Lecture notes: a nanobody against a bacterial ferritin-like protein

The target is a Ferritin/DPS domain-containing protein from Bacteria, and the sequence used may be only one domain of it. Ferritins are best known for storing iron. The binder is a nanobody, a single antibody domain that reaches its target mainly through three loops, CDR1, CDR2 and CDR3. Numbering runs sequentially along each chain, so it may not match antibody numbering schemes. Structures and outcomes alike were computed with a prediction model; nothing was measured in an assay.

Target sequence: MLVCLKLLDENMEHNNIDTKEVIGLLNEIMEYELAGVVRYTHYSLMVTGPHRLPIVDFLKEQANESLMHAQQAGEVLTGLDGHPSQKIAVIEETHNHSIKRYFGRKP

Starting binder sequence: DVQLVESGGGLVQPGGSLRLSCAASESISFEILSAWYRQGPGEQRELVAVIFISGRGLYADSVKGRFTISRDNAKNMVYLLMSNLRPEDTAVYYCNRQWRFPWGQGTQVTVSS

In silico complex, binder last:
Amino acid sequence: MLVCLKLLDENMEHNNIDTKEVIGLLNEIMEYELAGVVRYTHYSLMVTGPHRLPIVDFLKEQANESLMHAQQAGEVLTGLDGHPSQKIAVIEETHNHSIKRYFGRKP
Amino acid sequence: DVQLVESGGGLVQPGGSLRLSCAASESISFEILSAWYRQGPGEQRELVAVIFISGRGLYADSVKGRFTISRDNAKNMVYLLMSNLRPEDTAVYYCNRQWRFPWGQGTQVTVSS
């Protein structure tokens, strides 16, 4: 997230993107990152098997990272006088086997 | 598990063009943000371009108007079209997808007479 701040500042300064659009982009990021928190948390509770603990720990860390990214996006957009969204990006509620696709496996 | 492979670099004269490609070893089910970075000799890696989930691209001042980032969701590819290349664009270029995957080996771009 912080890696984008320089580009956002440069592009606003040169009128390539206005503040309203930047707020919109940051809210979109926040909404998708919050969806990530929900997905990683849910999947961490569904993992079974003899080696589940390292996988659970990885998924919890991914949920924490998504939350951090959402908070960073929200801090930037509110600093621009934007209103932080209360929406979470659409998560397709599916059968258990669909959750595995979120780990980069082919559909 | 996912590996990123950059390609399309090479030696080109000033004013030339190249298109860099970023492939992933496995399908990425969704992509919030993708980016290209570059690292010149003895320098830190710097962000060059970013593409948001909406398709909006933003660029560093040093490349604005000359580089275009794009994405092909059907092929799971991210591209960087570089035009009007200058010697200062010489670097190893790296893609990054969703802030989560390890860096690839990069692809060398050398702009020289």

The modelled site lay mostly on helices. It had an oily part, including the target's L7, L25 and I29, and acidic residues, including E21, E28 and E33. In the starting pose, binder F30 and I32 from CDR1 and V50, F52, I53 and L58 from CDR2 supplied apolar contacts. Binder R56 (CDR2) formed a salt bridge with target E21, and R100 (CDR3) formed one with E33. Each mutant below was built on the running best, which began as the starting design.

Mutant 1. L58->E + R100->V vs. the running best: predicted much weaker, so it was dropped. L58, in CDR2, had packed on target N11 and I17; R100, in CDR3, had bridged E33 and hydrogen-bonded to Q62 and S66. The model could not place the mutant reliably. Valine has no charge to offer E33, a plausible part of the loss, but the pair was not separated.

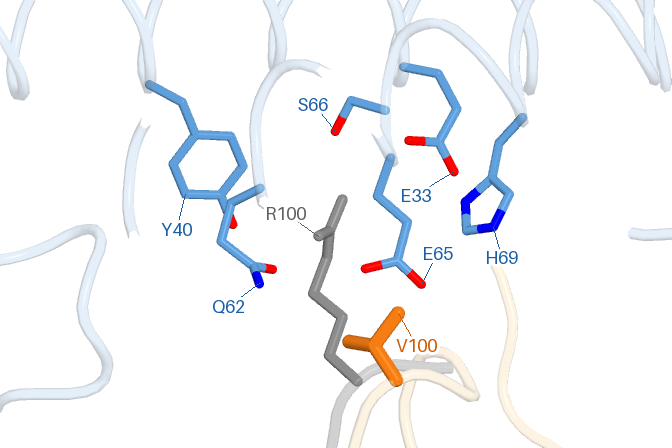
R100->V near target E33, Q62 and S66, laid onto the earlier pose, with the old side chain gray, the new one orange and the target's residues blue. Throughout, dashed lines are the polar contacts of just the one model drawn; only those that persist from model to model count as bonds in the text.

Mutant 2. Here's my read on L33->W + S54->K: probably no real difference in predicted affinity, and the running best stayed. L33 (CDR1) and S54 (CDR2) had made only slight contact. W33 now packed on target V3, while K54 packed on E28 and formed a salt bridge with it. The pose also shifted: I53 lost its packing on E28 and L58 lost I17. Those losses may have offset the new contacts.

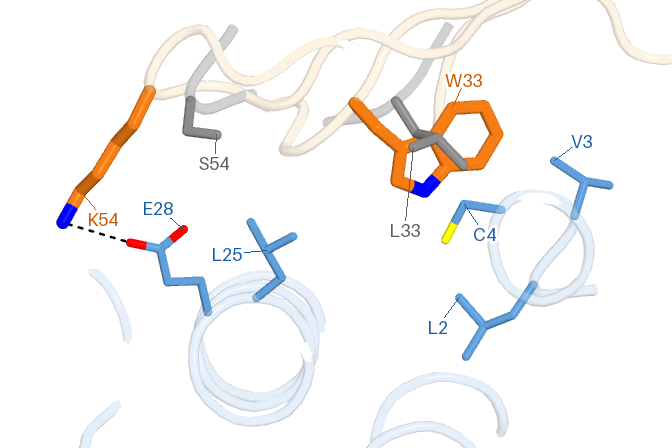
L33->W and S54->K, with target V3, C4 and E28 among the residues drawn.

Mutant 3. Introduce I32->K + L58->Q and what you get is a steep predicted decline in binding; the substitutions were not kept. I32, in CDR1, had packed on target I29, Y32 and E33, and L58 on N11 and I17. The new contacts could not be read with any confidence. Both substitutions replaced an oily side chain with a polar one, which probably suited these contacts poorly.

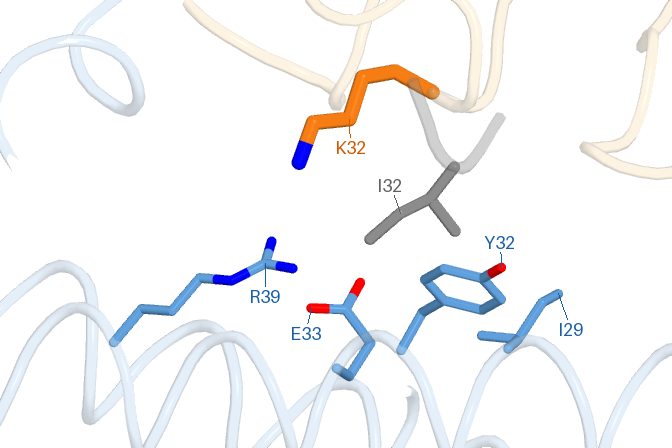
I32->K beside target I29, Y32, E33 and R39, laid onto the earlier pose.

Mutant 4. Introducing F30->L + F52->K was predicted to lower binding to the target severely, and the running best was unchanged. F30 (CDR1) had packed on target R39, and F52 (CDR2) on L25 and I29. No dependable placement came back. Lysine's charge is a likely poor match for L25 and I29, though F30->L may have contributed too.

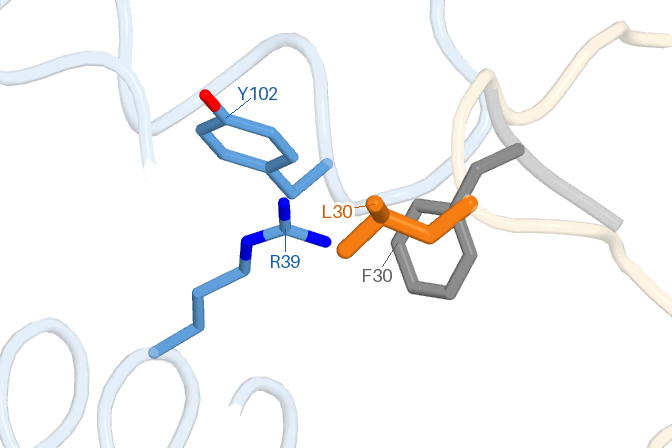
F30->L near target R39 and Y102, laid onto the earlier pose.

Mutant 5. S29->V + L58->F vs. the running best: predicted far weaker, and set aside. S29, in CDR1, had only grazed target Y102, whereas L58 had packed on N11 and I17. F58 kept an oily character, so polarity cannot explain this result. Its larger size may have been a problem, but without a trustworthy pose the contacts leave the question open.

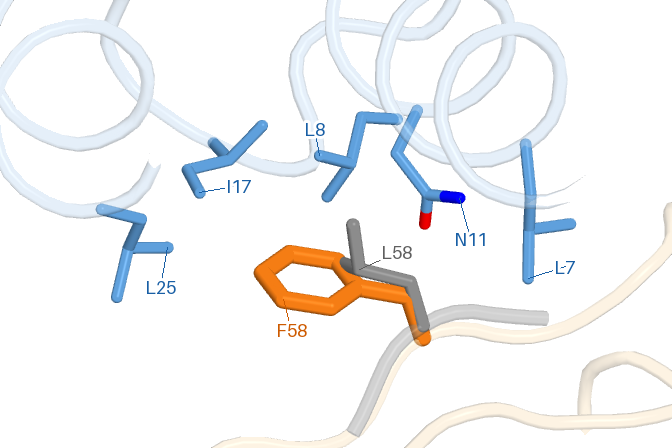
L58->F, with target L7, L8, N11, I17 and L25 drawn.

Mutant 6. Here's my read on I32->R + F52->M: probably a large loss in affinity, by prediction, so neither substitution was carried forward. I32 had packed on target I29, Y32 and E33, and F52 on L25 and I29. The mutant's interface was too uncertain to interpret. Arginine put a charge where an apolar side chain had been, while methionine removed an aromatic ring; the mutant does not say which mattered more.

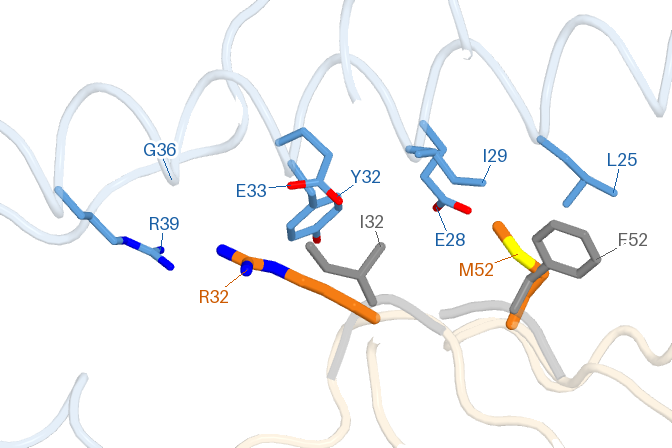
F52->M and I32->R, with target L25, I29, Y32 and E33 among the residues drawn, laid onto the earlier pose.

Mutant 7. Introduce R56->Q and what you get is a predicted decline in binding, plain but short of the largest drops; the running best stayed. This CDR2 arginine had formed a salt bridge with target E21, hydrogen-bonded to the backbone of N16, and packed on E21 and L25. Glutamine's contacts could not be assigned reliably. It is uncharged and cannot replace the salt bridge, which probably accounts for at least part of the loss.

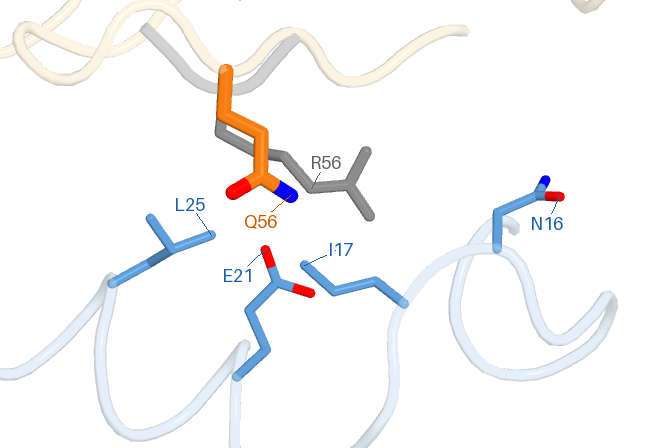
R56->Q near target N16, I17, E21 and L25, laid onto the earlier pose.

Mutant 8. Introducing I32->R + V50->L was predicted to lower binding to the target by a wide margin, and the mutant was discarded. I32 had packed on target I29, Y32 and E33; V50, in CDR2, had packed on L7. Again the model settled on no reliable arrangement. Arginine's charge was probably a poor replacement for isoleucine's oily surface, but the larger leucine at 50 could also have hurt.

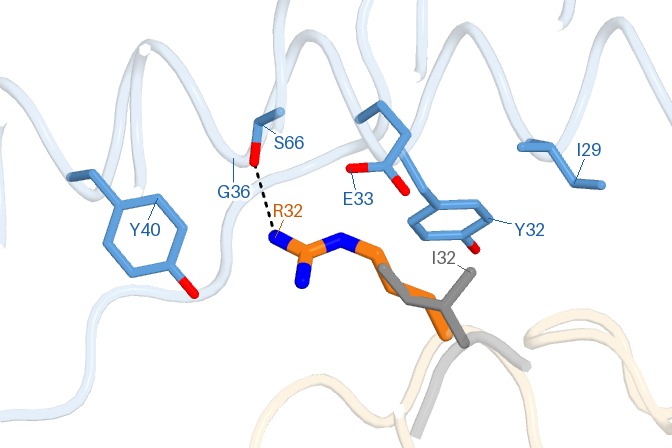
I32->R, with target I29, Y32, E33, G36, Y40 and S66 drawn.

Mutant 9. I53->P vs. the running best: predicted stronger, so P53 was carried forward in a new running best. Position 53, in CDR2, packed on target E28 and Y32 both before and after. The differences appeared in CDR1, where F30 gained packing on A35, and L33 on C4 and I29. Proline's stiffer backbone may have helped the loop, but the contacts do not show that directly.

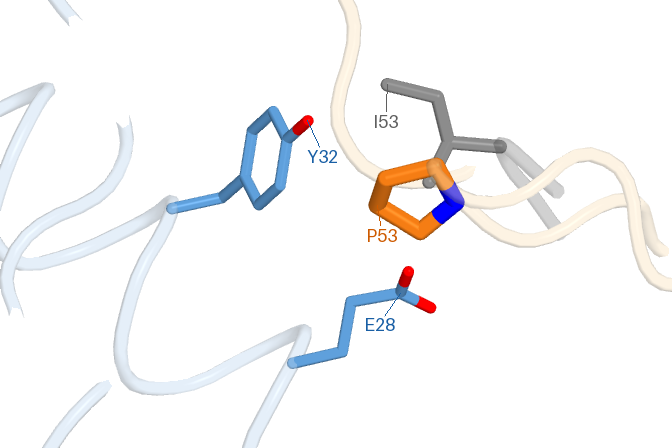
I53->P, with target E28 and Y32 drawn.

Mutant 10. Here's my read on I28->F + W99->G: probably a gain in predicted affinity, and both substitutions entered the running best. Binder I28, in CDR1, had only brushed target R101; F28 packed on target I99. Binder W99, in CDR3, had packed on target V3, and G99 made no steady contact. The pose shifted, with P53 gaining I29 while L58 lost I17 and R100 lost its hydrogen bond to Q62. The larger oily surface of F28 may have helped, but the pair was not split.

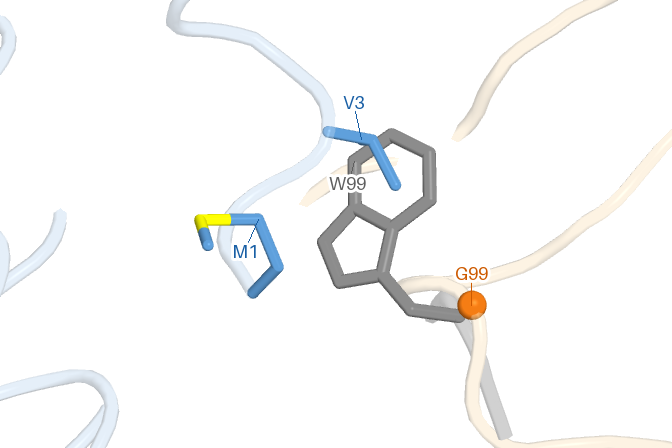
W99->G in the binder, near target M1 and V3.

Mutant 11. Introduce S29->L + L58->Y and what you get is a predicted decline in binding, so the running best was retained. L29 merely grazed target I99. L58 had packed on L7, L8 and N11; Y58 packed instead on I17 and L25 and hydrogen-bonded to E21. Meanwhile R56 lost its packing on L25, and K64 lost N16. The new hydrogen bond probably did not repay the lost packing.

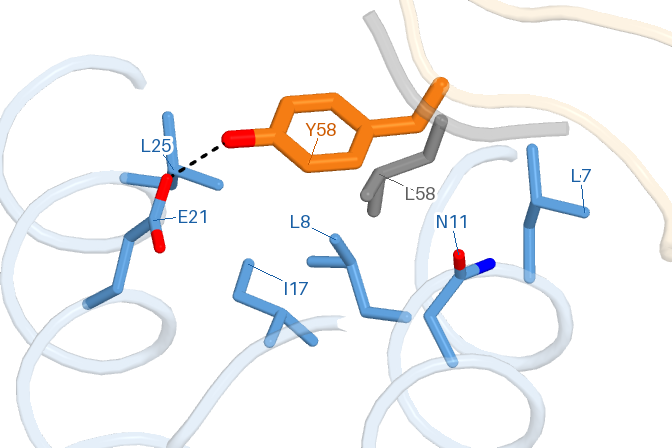
L58->Y, with target L7, L8, N11, I17, E21 and L25 drawn.

Mutant 12. Introducing L58->N + Q98->T was predicted to lower binding to the target drastically, and neither substitution was kept. L58 had packed on target L7, L8 and N11, while Q98, in CDR3, had made slight contact with V3, E33 and H69. The new placement was not credible enough to read. Asparagine is polar and smaller than leucine, a likely poor fit beside L7 and L8, though Q98->T changed as well.

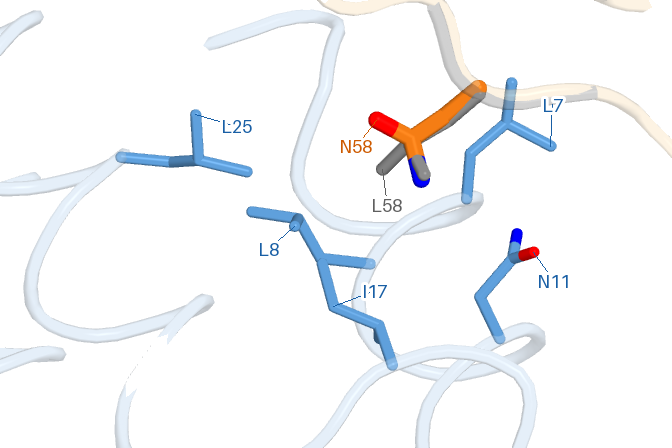
L58->N near target L7, L8, N11, I17 and L25, laid onto the earlier pose.

Mutant 13. S54->D + Y59->M vs. the running best: predicted much weaker, and rejected. S54 had hydrogen-bonded to target E28 through both its backbone and its side chain; Y59, also in CDR2, had made a backbone hydrogen bond to N11. The model gave no clear view of the replacements. Aspartate placed a negative charge near negative E28, a probable source of repulsion, but the two substitutions were not separated.

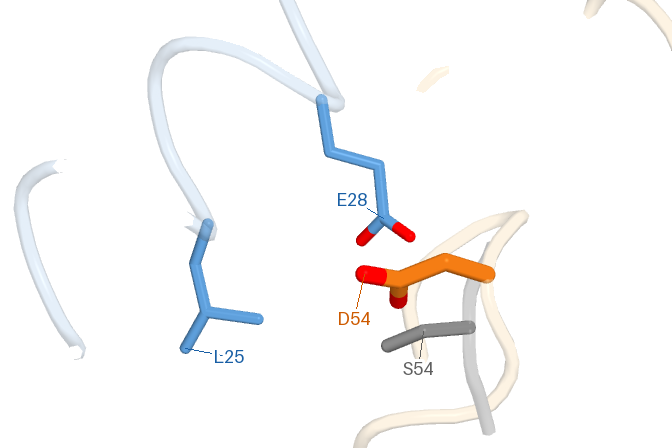
S54->D near target L25 and E28, laid onto the earlier pose.

Mutant 14. Here's my read on E26->N + S29->I: probably a gain in affinity, as predicted, and the mutant became the running best. Neither CDR1 residue had made steady contact before. N26 only skimmed target Y102, while I29 packed on F58, and R100 regained its hydrogen bond to Q62. Isoleucine's oily side chain suits F58 and may have helped, though its share cannot be separated from that of E26->N.

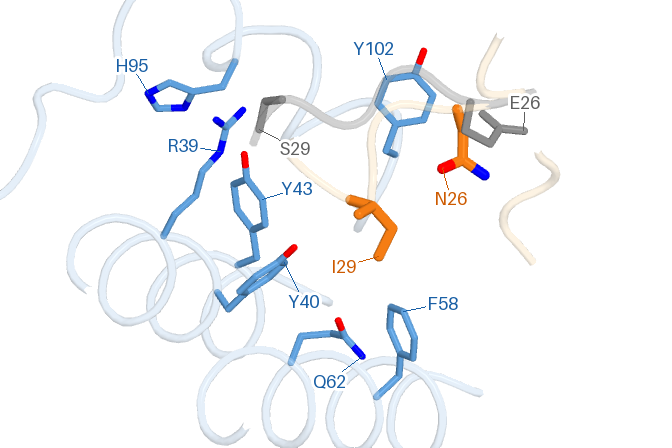
E26->N and S29->I, with target F58, Q62 and Y102 among the residues drawn.

Mutant 15. Introduce P53->Y + R100->Y and what you get is a predicted decline in binding; the running best held. P53 had packed on target E28, I29 and Y32, but Y53 kept only Y32. R100 had formed salt bridges with E33 and E65 and hydrogen bonds to Q62, S66 and H69; Y100 made no steady contact. Tyrosine lacks arginine's positive charge, so losing those bridges probably contributed.

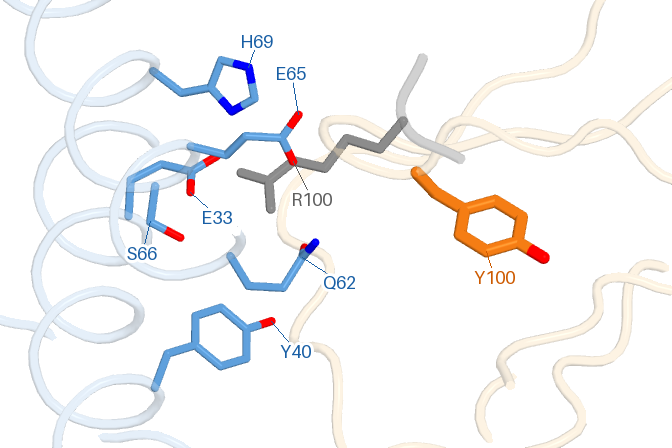
R100->Y, with target E33, Q62, E65, S66 and H69 among the residues drawn.

Mutant 16. Introducing S54->E was predicted to lower binding to the target sharply, and the substitution was dropped. S54 had hydrogen-bonded to target E28 with backbone and side chain. The mutant's own contacts remained unresolved. This time the substitution stood alone, so the loss belongs to it; repulsion between two negative side chains is the likely reason.

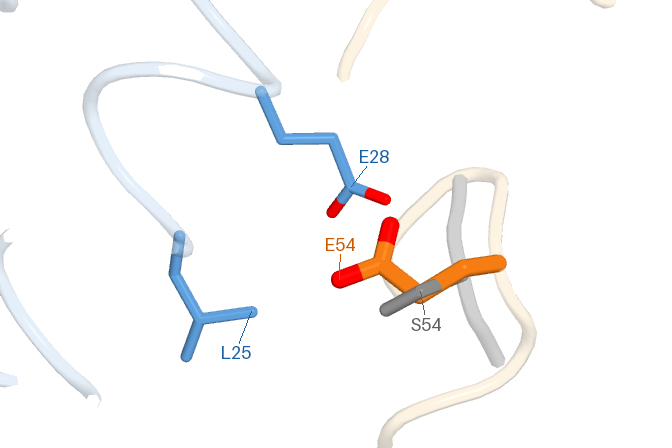
S54->E near target L25 and E28, laid onto the earlier pose.

Mutant 17. V50->A + P53->R vs. the running best: predicted far weaker, so nothing was carried forward. A50 scarcely met target L7, on which V50 had packed. R53 only skimmed E28 and Y32, and I29 was lost. F30 also lost its packing on G36 and R39. A new salt bridge from binder E31 to target R39 did not prevent the decline. Reduced apolar contact probably mattered, with the blame undivided.

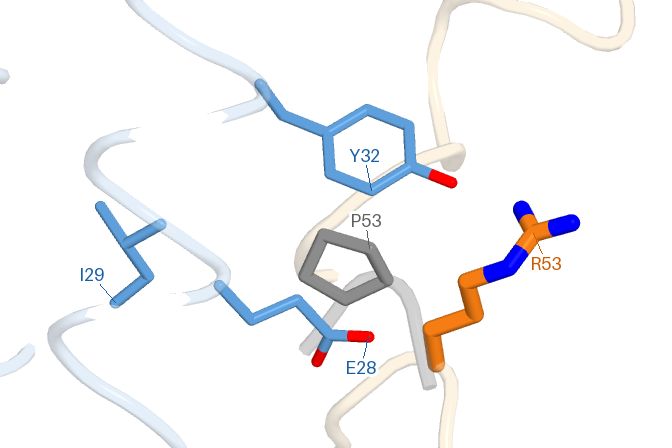
P53->R, with target E28, I29 and Y32 drawn.

Mutant 18. Here's my read on P53->T: probably a large loss in affinity, again by prediction, and P53 stayed. T53 hydrogen-bonded to target E28 through backbone and side chain and still packed on it, but I29 and Y32 were lost. The pose shifted, S54 lost its side-chain hydrogen bond to E28, and K64 lost one to N16. Polar threonine probably gave up useful apolar contact.

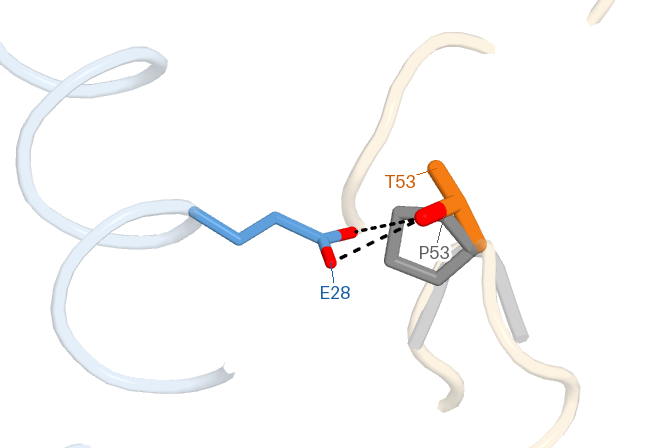
P53->T at target E28, with the old binder laid onto the new pose.

Mutant 19. Introducing N26->F + S27->F was predicted to leave binding to the target about intact, and the running best was not replaced. N26 had grazed target Y102, but F26 made no steady contact. S27 had touched S98 lightly, and F27 did little more, reaching S98 and I99. F30 lost its packing on G36. Two large aromatics probably added little because neither found a firm partner.

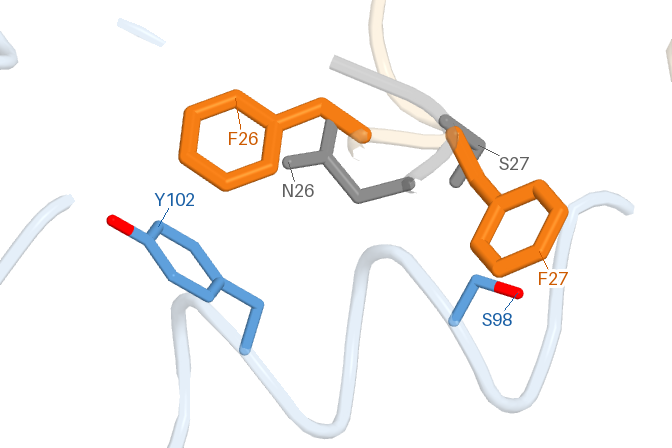
S27->F and N26->F, with target S98 and Y102 drawn.

The overall best was therefore mutant 14, carrying E26->N, I28->F, S29->I, I53->P and W99->G. It was predicted to be far better than the start, with moderate confidence in its interface.

Final binder sequence: DVQLVESGGGLVQPGGSLRLSCAASNSFIFEILSAWYRQGPGEQRELVAVIFPSGRGLYADSVKGRFTISRDNAKNMVYLLMSNLRPEDTAVYYCNRQGRFPWGQGTQVTVSS

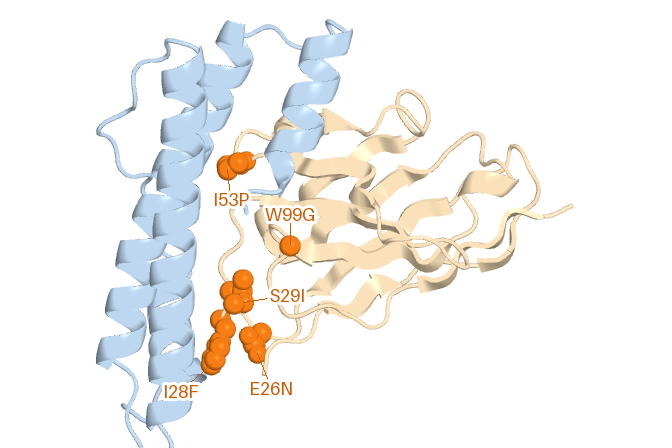
The whole final complex, with the target pale blue, the binder pale orange and the side chains that differ from the start shown as orange spheres.

What does this target want from a binder? The predictions favor an oily core: I32 facing Y32 and E33, V50 on L7, F52 on C4, L8, L25 and I29, and L58 on L8 and N11. Every replacement tried at these four positions was predicted to lose, including some that stayed apolar, but always alongside another substitution, so the case for each exact residue is suggestive. Charge at 32 or 52 looks especially unwise.

Around that core, the predictions favor positive charge facing the acids. R56 pairs with E21, and its loss was tested alone. R100 pairs with E33 and E65, though both of its replacements came in pairs. At 54, facing E28, keep serine and avoid acids: glutamate failed alone. Lysine there was tolerated in an early mutant, together with L33->W.

At 53, proline is favored: its gain and threonine's loss were each isolated. In CDR1, apolar residues at 28 and 29 look useful beside Y102, F103 and F58, but their gains came with W99->G and E26->N respectively. Adding bulk at 26 and 27 brought no predicted benefit. Finally, a new hydrogen bond or salt bridge is a poor bargain if it costs the packing around it.